# Mutations in a minibinder against an actinomycete acyl-CoA dehydrogenase family protein

The starting design was an 88-residue minibinder that laid two helices against a helical surface of its target, an acyl-CoA dehydrogenase family protein from Actinomycetes, possibly represented by a single domain. All structures and outcomes described here were computed from models of the interface, and none was measured.

Target: TLRRAHVALAAVQLGVTRGALAHATSYLSERRQFGRPLGTFQAVAHQLADCHIDIEAAGVTLWQAATRLDDADGADADPADHDPADLDRTALVAKWWATDAGQRVVHRVQHVHGGIGVDLDYPVHRHYLWGKEIAGTLGGPGADLDRLGAVLAATEVTAS

Starting design: MLSSRERELAVVKAPFYRKADRIEEVIEALSSGEADDVEESEYLLRELFEAMKSDQEGIRRFFPDDIADVDEEAEEVTRAYEEFWRSR

The two are predicted to dock like this:
Amino acid sequence: TLRRAHVALAAVQLGVTRGALAHATSYLSERRQFGRPLGTFQAVAHQLADCHIDIEAAGVTLWQAATRLDDADGADADPADHDPADLDRTALVAKWWATDAGQRVVHRVQHVHGGIGVDLDYPVHRHYLWGKEIAGTLGGPGADLDRLGAVLAATEVTAS
Amino acid sequence: MLSSRERELAVVKAPFYRKADRIEEVIEALSSGEADDVEESEYLLRELFEAMKSDQEGIRRFFPDDIADVDEEAEEVTRAYEEFWRSR
């Protein structure tokens, strides 16, 4: 369903986002070992910490949306207790915050690496490309359902 | 006590208020001369402001009846933000 597609794409986006942040954190740790000024390091660390706030909020909205959809689909669910408009809203909330967090975190990770965007072997660039592709899919009306199906399959394997 | 909707609202407001606080912190660091990397801190300030406005837009879109406190805080932060840049 469309609600489940929104939740699945949100889950994939958050996974990509968490991966990008983890790589940036490792990169920052390595730069400290090579004598980077402490003040610059602290400003960058604060930027990465700000990213965690966005990821946490998006993660909670995603968990809530998934739980509510599962409850509504349960064998004992009473349709009168699950307002369709509210289910639509909670799925879209999860989509919105995952997309927003994903785009912002990937952009910030790219910034933190400075000129490393030209280093094609560093995984930050792949996370940036993935984040933009996923955001385009989530932002487009009537997203390509075949592509969403492939993403959903990958997400369900990773989330389990 | 808290309904599912009330919990969801609290969850999406938290990053907004955190960003508002962070903006104030960065302005203070820049104004007091305590920022070790002025250019990076100015970049961060702009990014935080855009991020705060984006959270505000999401809350307005999905929780329009519960936006008044967010709008008041955003107006206050916007005023401080604009005054900071005007004084540069």

On the binder's first helix, V11, V12 and P15 covered target A57, V60 and W97, while E8, K19 and R22 paired with target R89, D54 and D50, respectively. On the second helix, E40 and Y43 met target H111, and F62 rested on target L92, V93, W96 and W97. Each trial was made on the working design, meaning the best one so far, and compared with it.

Trial 1. E8R was predicted to be strongly deleterious. The binder's glutamate had formed a salt bridge with target R89, hydrogen-bonded to T90 and touched V93. Arginine gave these up and lay against target Q64, near the like charge of R68. A positive side chain probably suited this arginine-flanked site poorly.

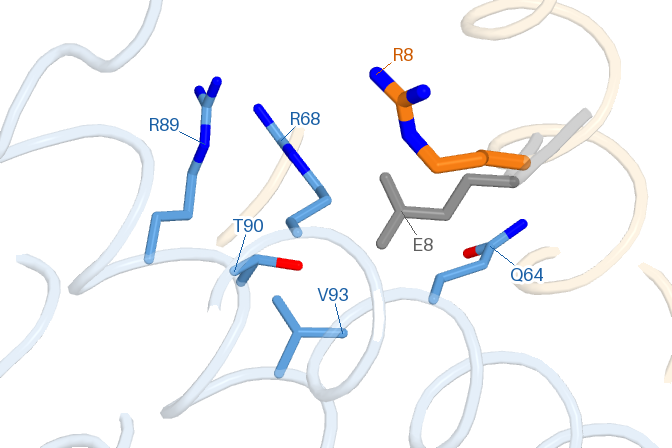
E8R beside target Q64, R68, R89, T90 and V93, with the old side chain gray, the new one orange and target residues blue. Each close-up shows one of several predicted models, with close polar atoms joined by dashes; some don't hold up in repeat predictions, and the text doesn't count them.

Trial 2. Y43F + G58A + R61I ranked far worse. Binder F43 still leaned on target H111, A58 made firmer contact with target W96 than glycine had, and I61 lost arginine's faint contact with that ring. Elsewhere, binder E8 gained a salt bridge to target R68, but packing on target V93, A57 and H111 diminished. No one mutation could be blamed.

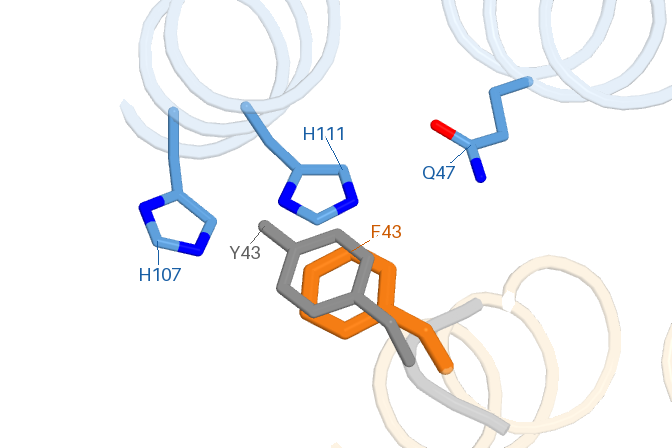
Y43F with target Q47, H107 and H111.

Trial 3. With E8Q + L44I + F62I, predicted binding was greatly reduced. Binder Q8 kept the hydrogen bond to target T90 but lost the salt bridge, and I44 added target A43 to its contact with Q47. Binder I62 reached target R89 but no longer covered W97. Losing the aromatic ring may have mattered, although it was not tested alone here.

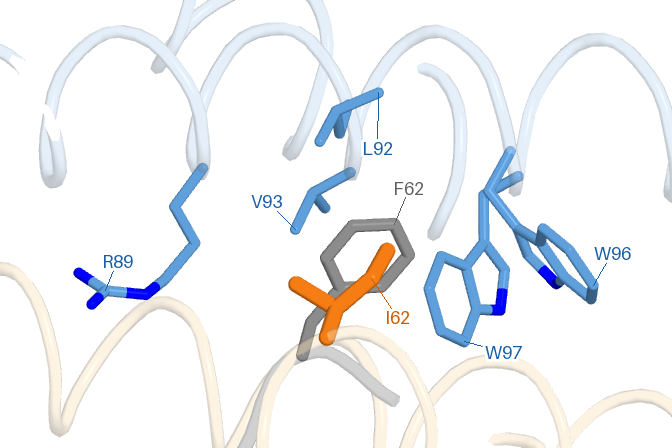
F62I among target R89, L92, V93, W96 and W97.

Trial 4. The predicted effect of A51R was strongly negative. The binder's alanine had sat against target R104, and the variant could not be placed reliably on the target. A long, positive side chain plausibly brought both crowding and repulsion to a spot that had accommodated a methyl group.

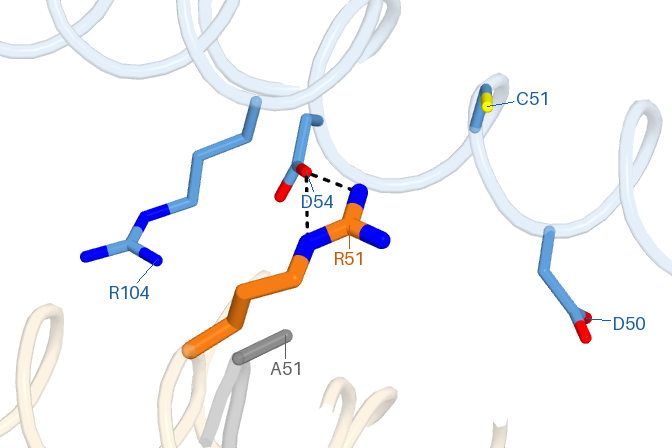
A51R near target D50, C51, D54 and R104.

Trial 5. E8V ranked much worse, and its binding arrangement was uncertain. Valine could supply neither the salt bridge to target R89 nor the side-chain hydrogen bond to T90. Together with E8R, this suggested that binder position 8 needed a hydrogen-bond acceptor.

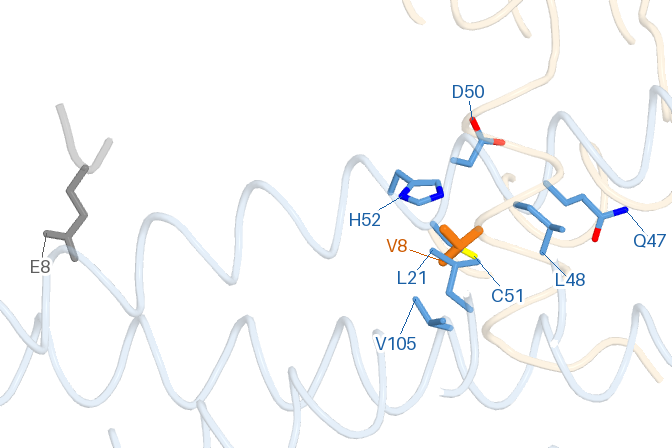
E8V laid onto the earlier design's pose, with target residues including Q47, L48, D50, C51 and H52.

Trial 6. R18L + R22Y + L44K sharply reduced predicted binding. Binder L18 stayed on target I53, while Y22 exchanged arginine's salt bridge to target D50 for a hydrogen bond to H46. Binder K44 took over the pairing with D50 and bonded to the backbone of target Q47, but came close to target R108. That repulsion may have offset the new bonds, though the mutations were not separated.

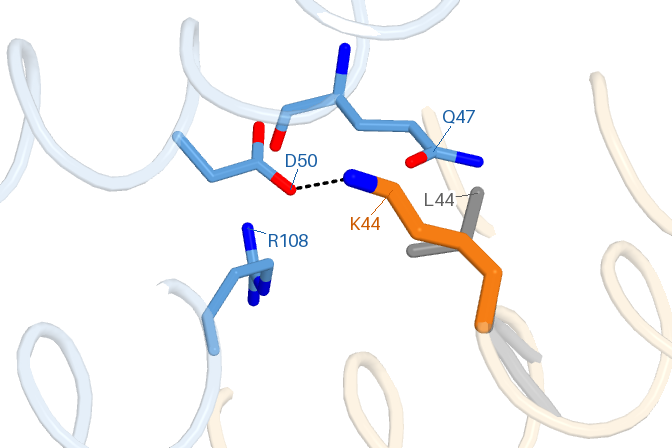
L44K with target Q47, D50 and R108, the old binder laid onto the new pose.

Trial 7. E40K was predicted to be highly deleterious. The binder's glutamate had hydrogen-bonded to target Q47 and H111, whereas lysine merely rested on A43. Contacts with target V93, A57 and W97 also disappeared. The carboxylate had apparently anchored this end of the interface in a way that an amine could not.

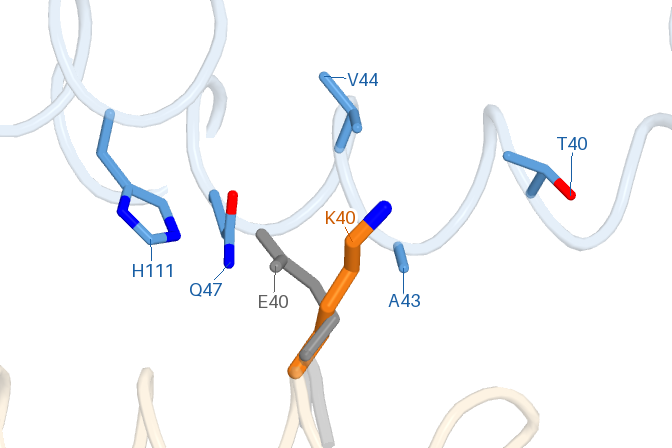
E40K near target T40, A43, V44, Q47 and H111.

Trial 8. I59Y had a large negative predicted effect. The binder's isoleucine had lain against target W97, and the tyrosine variant gave no dependable model of the complex. Its longer, hydroxyl-bearing side chain may not have fitted beside the tryptophan.

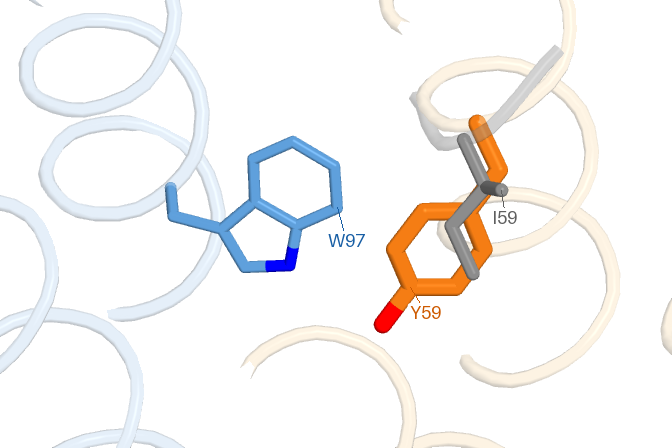
I59Y laid onto the earlier design's pose, beside target W97.

Trial 9. R5H + L44K + F62M ranked far below the working design. Histidine removed a binder charge near target R89, lysine replaced the leucine on target Q47, and flexible methionine replaced the ring on the target's hydrophobic patch. The resulting pose was too uncertain to show which change did the damage.

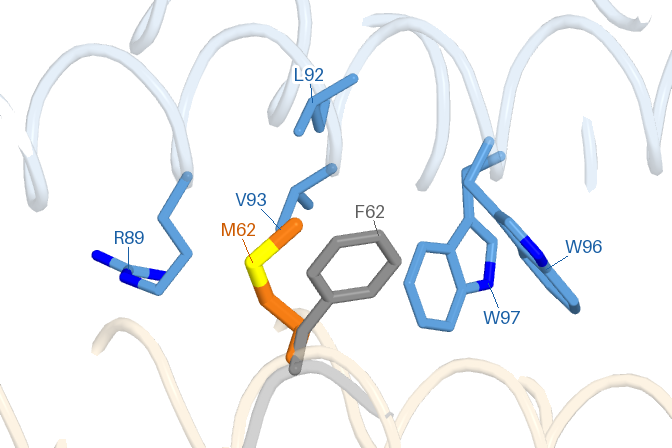
F62M laid onto the earlier design's pose, with target R89, L92, V93, W96 and W97.

Trial 10. Predicted binding also fell steeply with Y43F + E50K + F62M, and no trustworthy pose emerged. Binder Y43 had contacted target H111, and binder E50 had only grazed target R104, where lysine would introduce a like charge. Both Y43F and F62M had appeared in earlier unfavorable combinations, but neither was isolated.

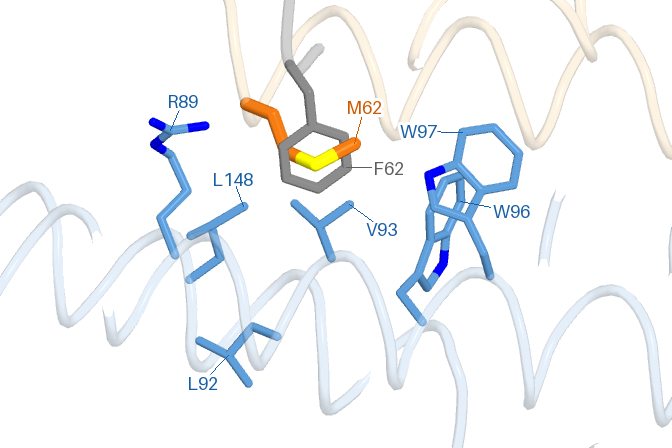
F62M with target R89, L92, V93, W96, W97 and L148.

Trial 11. K19G was predicted to be very deleterious, leaving the binder's placement unresolved. Glycine removed the salt bridge to target D54 and put a flexible residue within the first helix. Either the missing charge pair or a less stable helix could have been responsible.

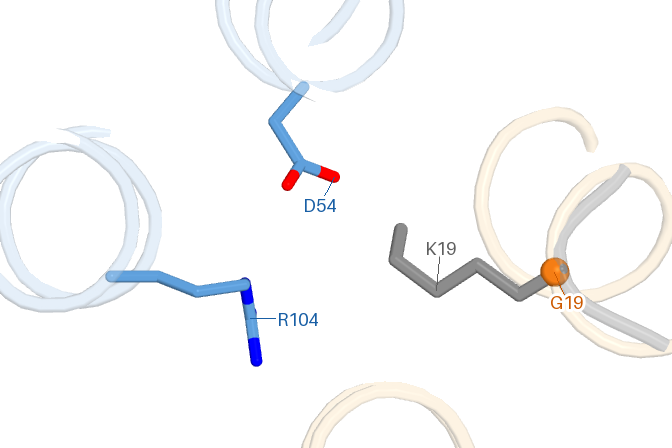
K19G laid onto the earlier design's pose, near target D54 and R104.

Trial 12. S4N + R18K + F63L ranked much worse and yielded no reliable complex. Binder S4 had brushed target Q64 and R68, R18 had lain on target I53, and F63 on target V93. The substitutions were chemically mild, and these contacts did not readily explain so large a loss.

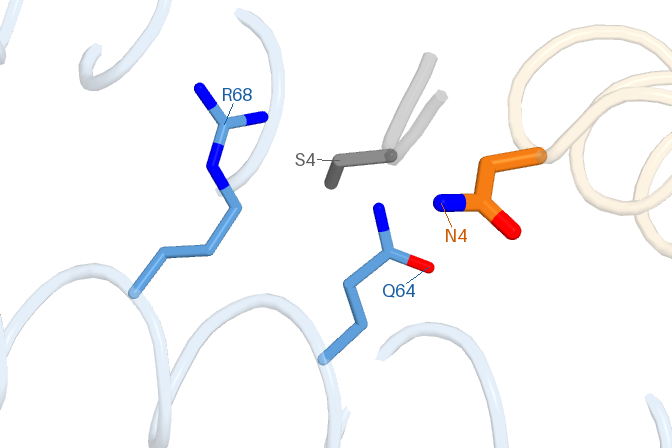
S4N laid onto the earlier design's pose, near target Q64 and R68.

Trial 13. D55I improved predicted binding and was carried into the working design. The binder's aspartate had hydrogen-bonded to target W97, but sat near two target carboxylates, D54 and D100. Isoleucine made only light contact with these residues and target R104, and some packing on target V93, A57 and G39 was lost. The gain therefore probably came from relieving repulsion, which seemed to outweigh the lost hydrogen bond.

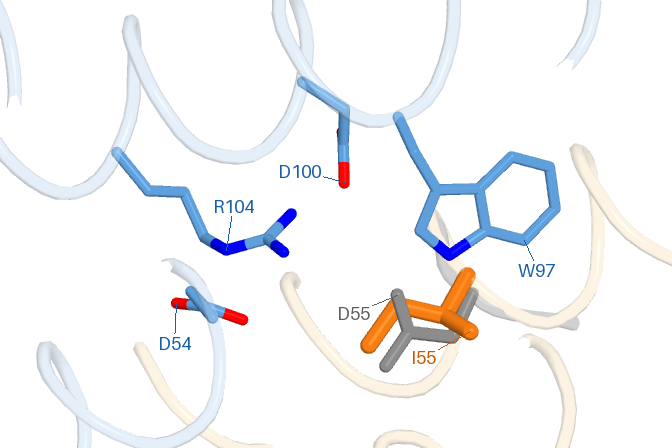
D55I among target D54, W97, D100 and R104.

Trial 14. E8Q + R18Q + L44M was predicted to be beneficial, and all three mutations joined D55I in the working design. Binder E8 had by then been paired with target R68 and R89. Glutamine surrendered those salt bridges but bonded to both the side chain and backbone of target T90, and fitted against Q64 and V93. Binder Q18 stayed on target I53 and added a hydrogen bond to D50, while M44 kept contact with target Q47 but left H46. The backbone of binder R7 also bonded to target Q64. Credit belonged to the set, since E8Q had ranked far worse in the combination of trial 3, but the salt bridges at position 8 were evidently dispensable here.

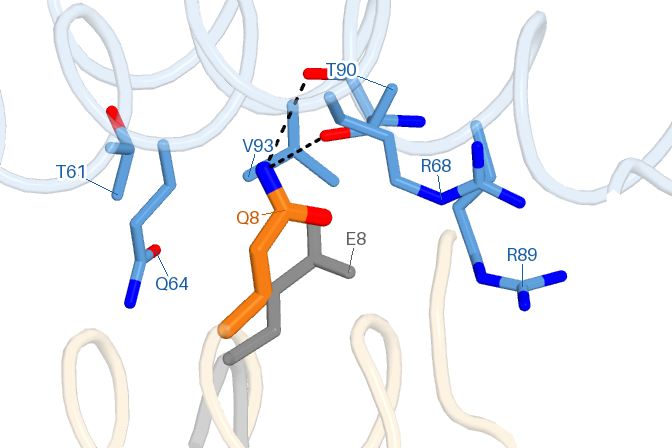
E8Q with target T61, Q64, R68, R89, T90 and V93.

Trial 15. F62R had a strongly negative predicted effect, and the binder could no longer be positioned with confidence. Phenylalanine had covered target L92, V93, W96 and W97 and touched R89. Arginine would put a charge on this largely nonpolar surface, near another arginine. This single mutation supported the inference that the site preferred a hydrophobic side chain.

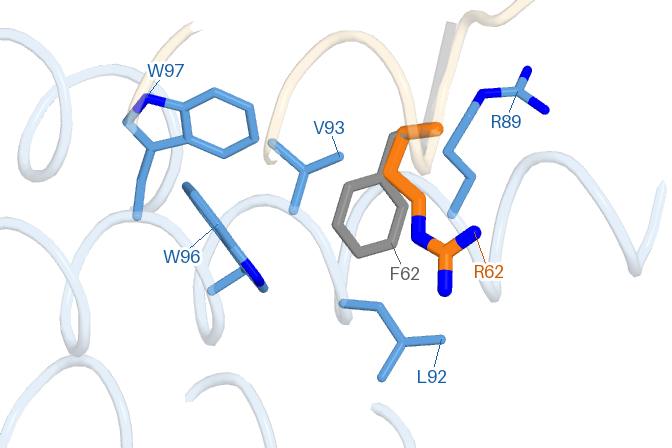
F62R laid onto the earlier design's pose, with target R89, L92, V93, W96 and W97.

Trial 16. D36S + Y43E + F62Y ranked worse. Binder S36 barely reached target G39, on which aspartate had rested. Binder E43 made no lasting contact, whereas tyrosine had lain against target Q47, R108 and H111 and hydrogen-bonded to R108. Binder Y62 kept most of phenylalanine's contacts except target W97, which binder I55 now touched more firmly. Any of these losses could have contributed.

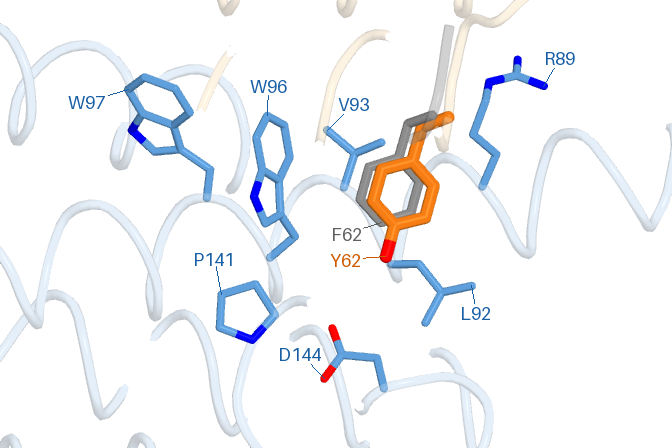
F62Y with target R89, L92, V93, W96, W97, P141 and D144.

Trial 17. R61W reduced predicted binding. The binder's arginine had only skimmed target W96, and tryptophan found no stable partner on the target. The distant backbone hydrogen bond from binder R7 to target Q64 was also lost. The local contacts left the decline largely unexplained.

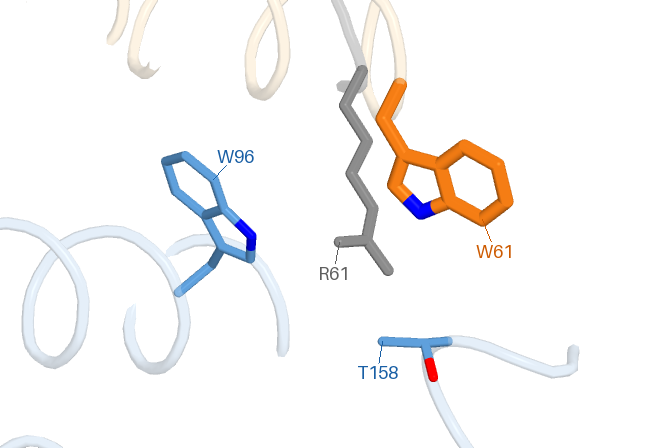
R61W near target W96 and T158.

The best design was that of trial 14, carrying E8Q + R18Q + L44M + D55I. It ranked far better than the starting design, and its interface was predicted with confidence.

Final design: MLSSRERQLAVVKAPFYQKADRIEEVIEALSSGEADDVEESEYMLRELFEAMKSIQEGIRRFFPDDIADVDEEAEEVTRAYEEFWRSR

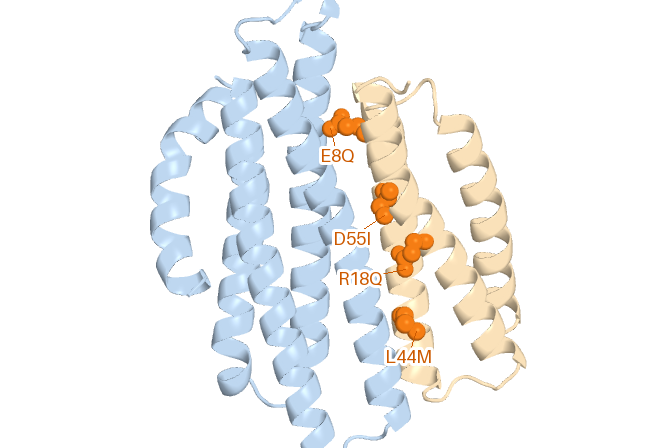
The whole final complex, with the target pale blue, the binder pale orange and side chains that differ from the start shown as orange spheres.

For this target, the predictions favor nonpolar cover over L92, V93, W96 and W97, centered on phenylalanine at binder position 62 and supported by binder V12, I59 and F63. They favor a small side chain at binder position 51, facing target R104, and an uncharged one such as isoleucine at 55, near target D54 and D100.

Around this core, the predictions favor matched polar groups: an acceptor such as glutamine at binder position 8 for target T90, lysine at 19 for target D54, and glutamate at 40 for target Q47 and H111. The best design also placed Q18 and R22 on target D50, Y43 on target R108 and H111, and M44 on target Q47, although these positions were varied only in combinations. The predictions argue against positive charge at binder positions 8, 40, 51 and 62, negative charge at 55, valine at 8, glycine at 19, and bulky rings at 59 and 61.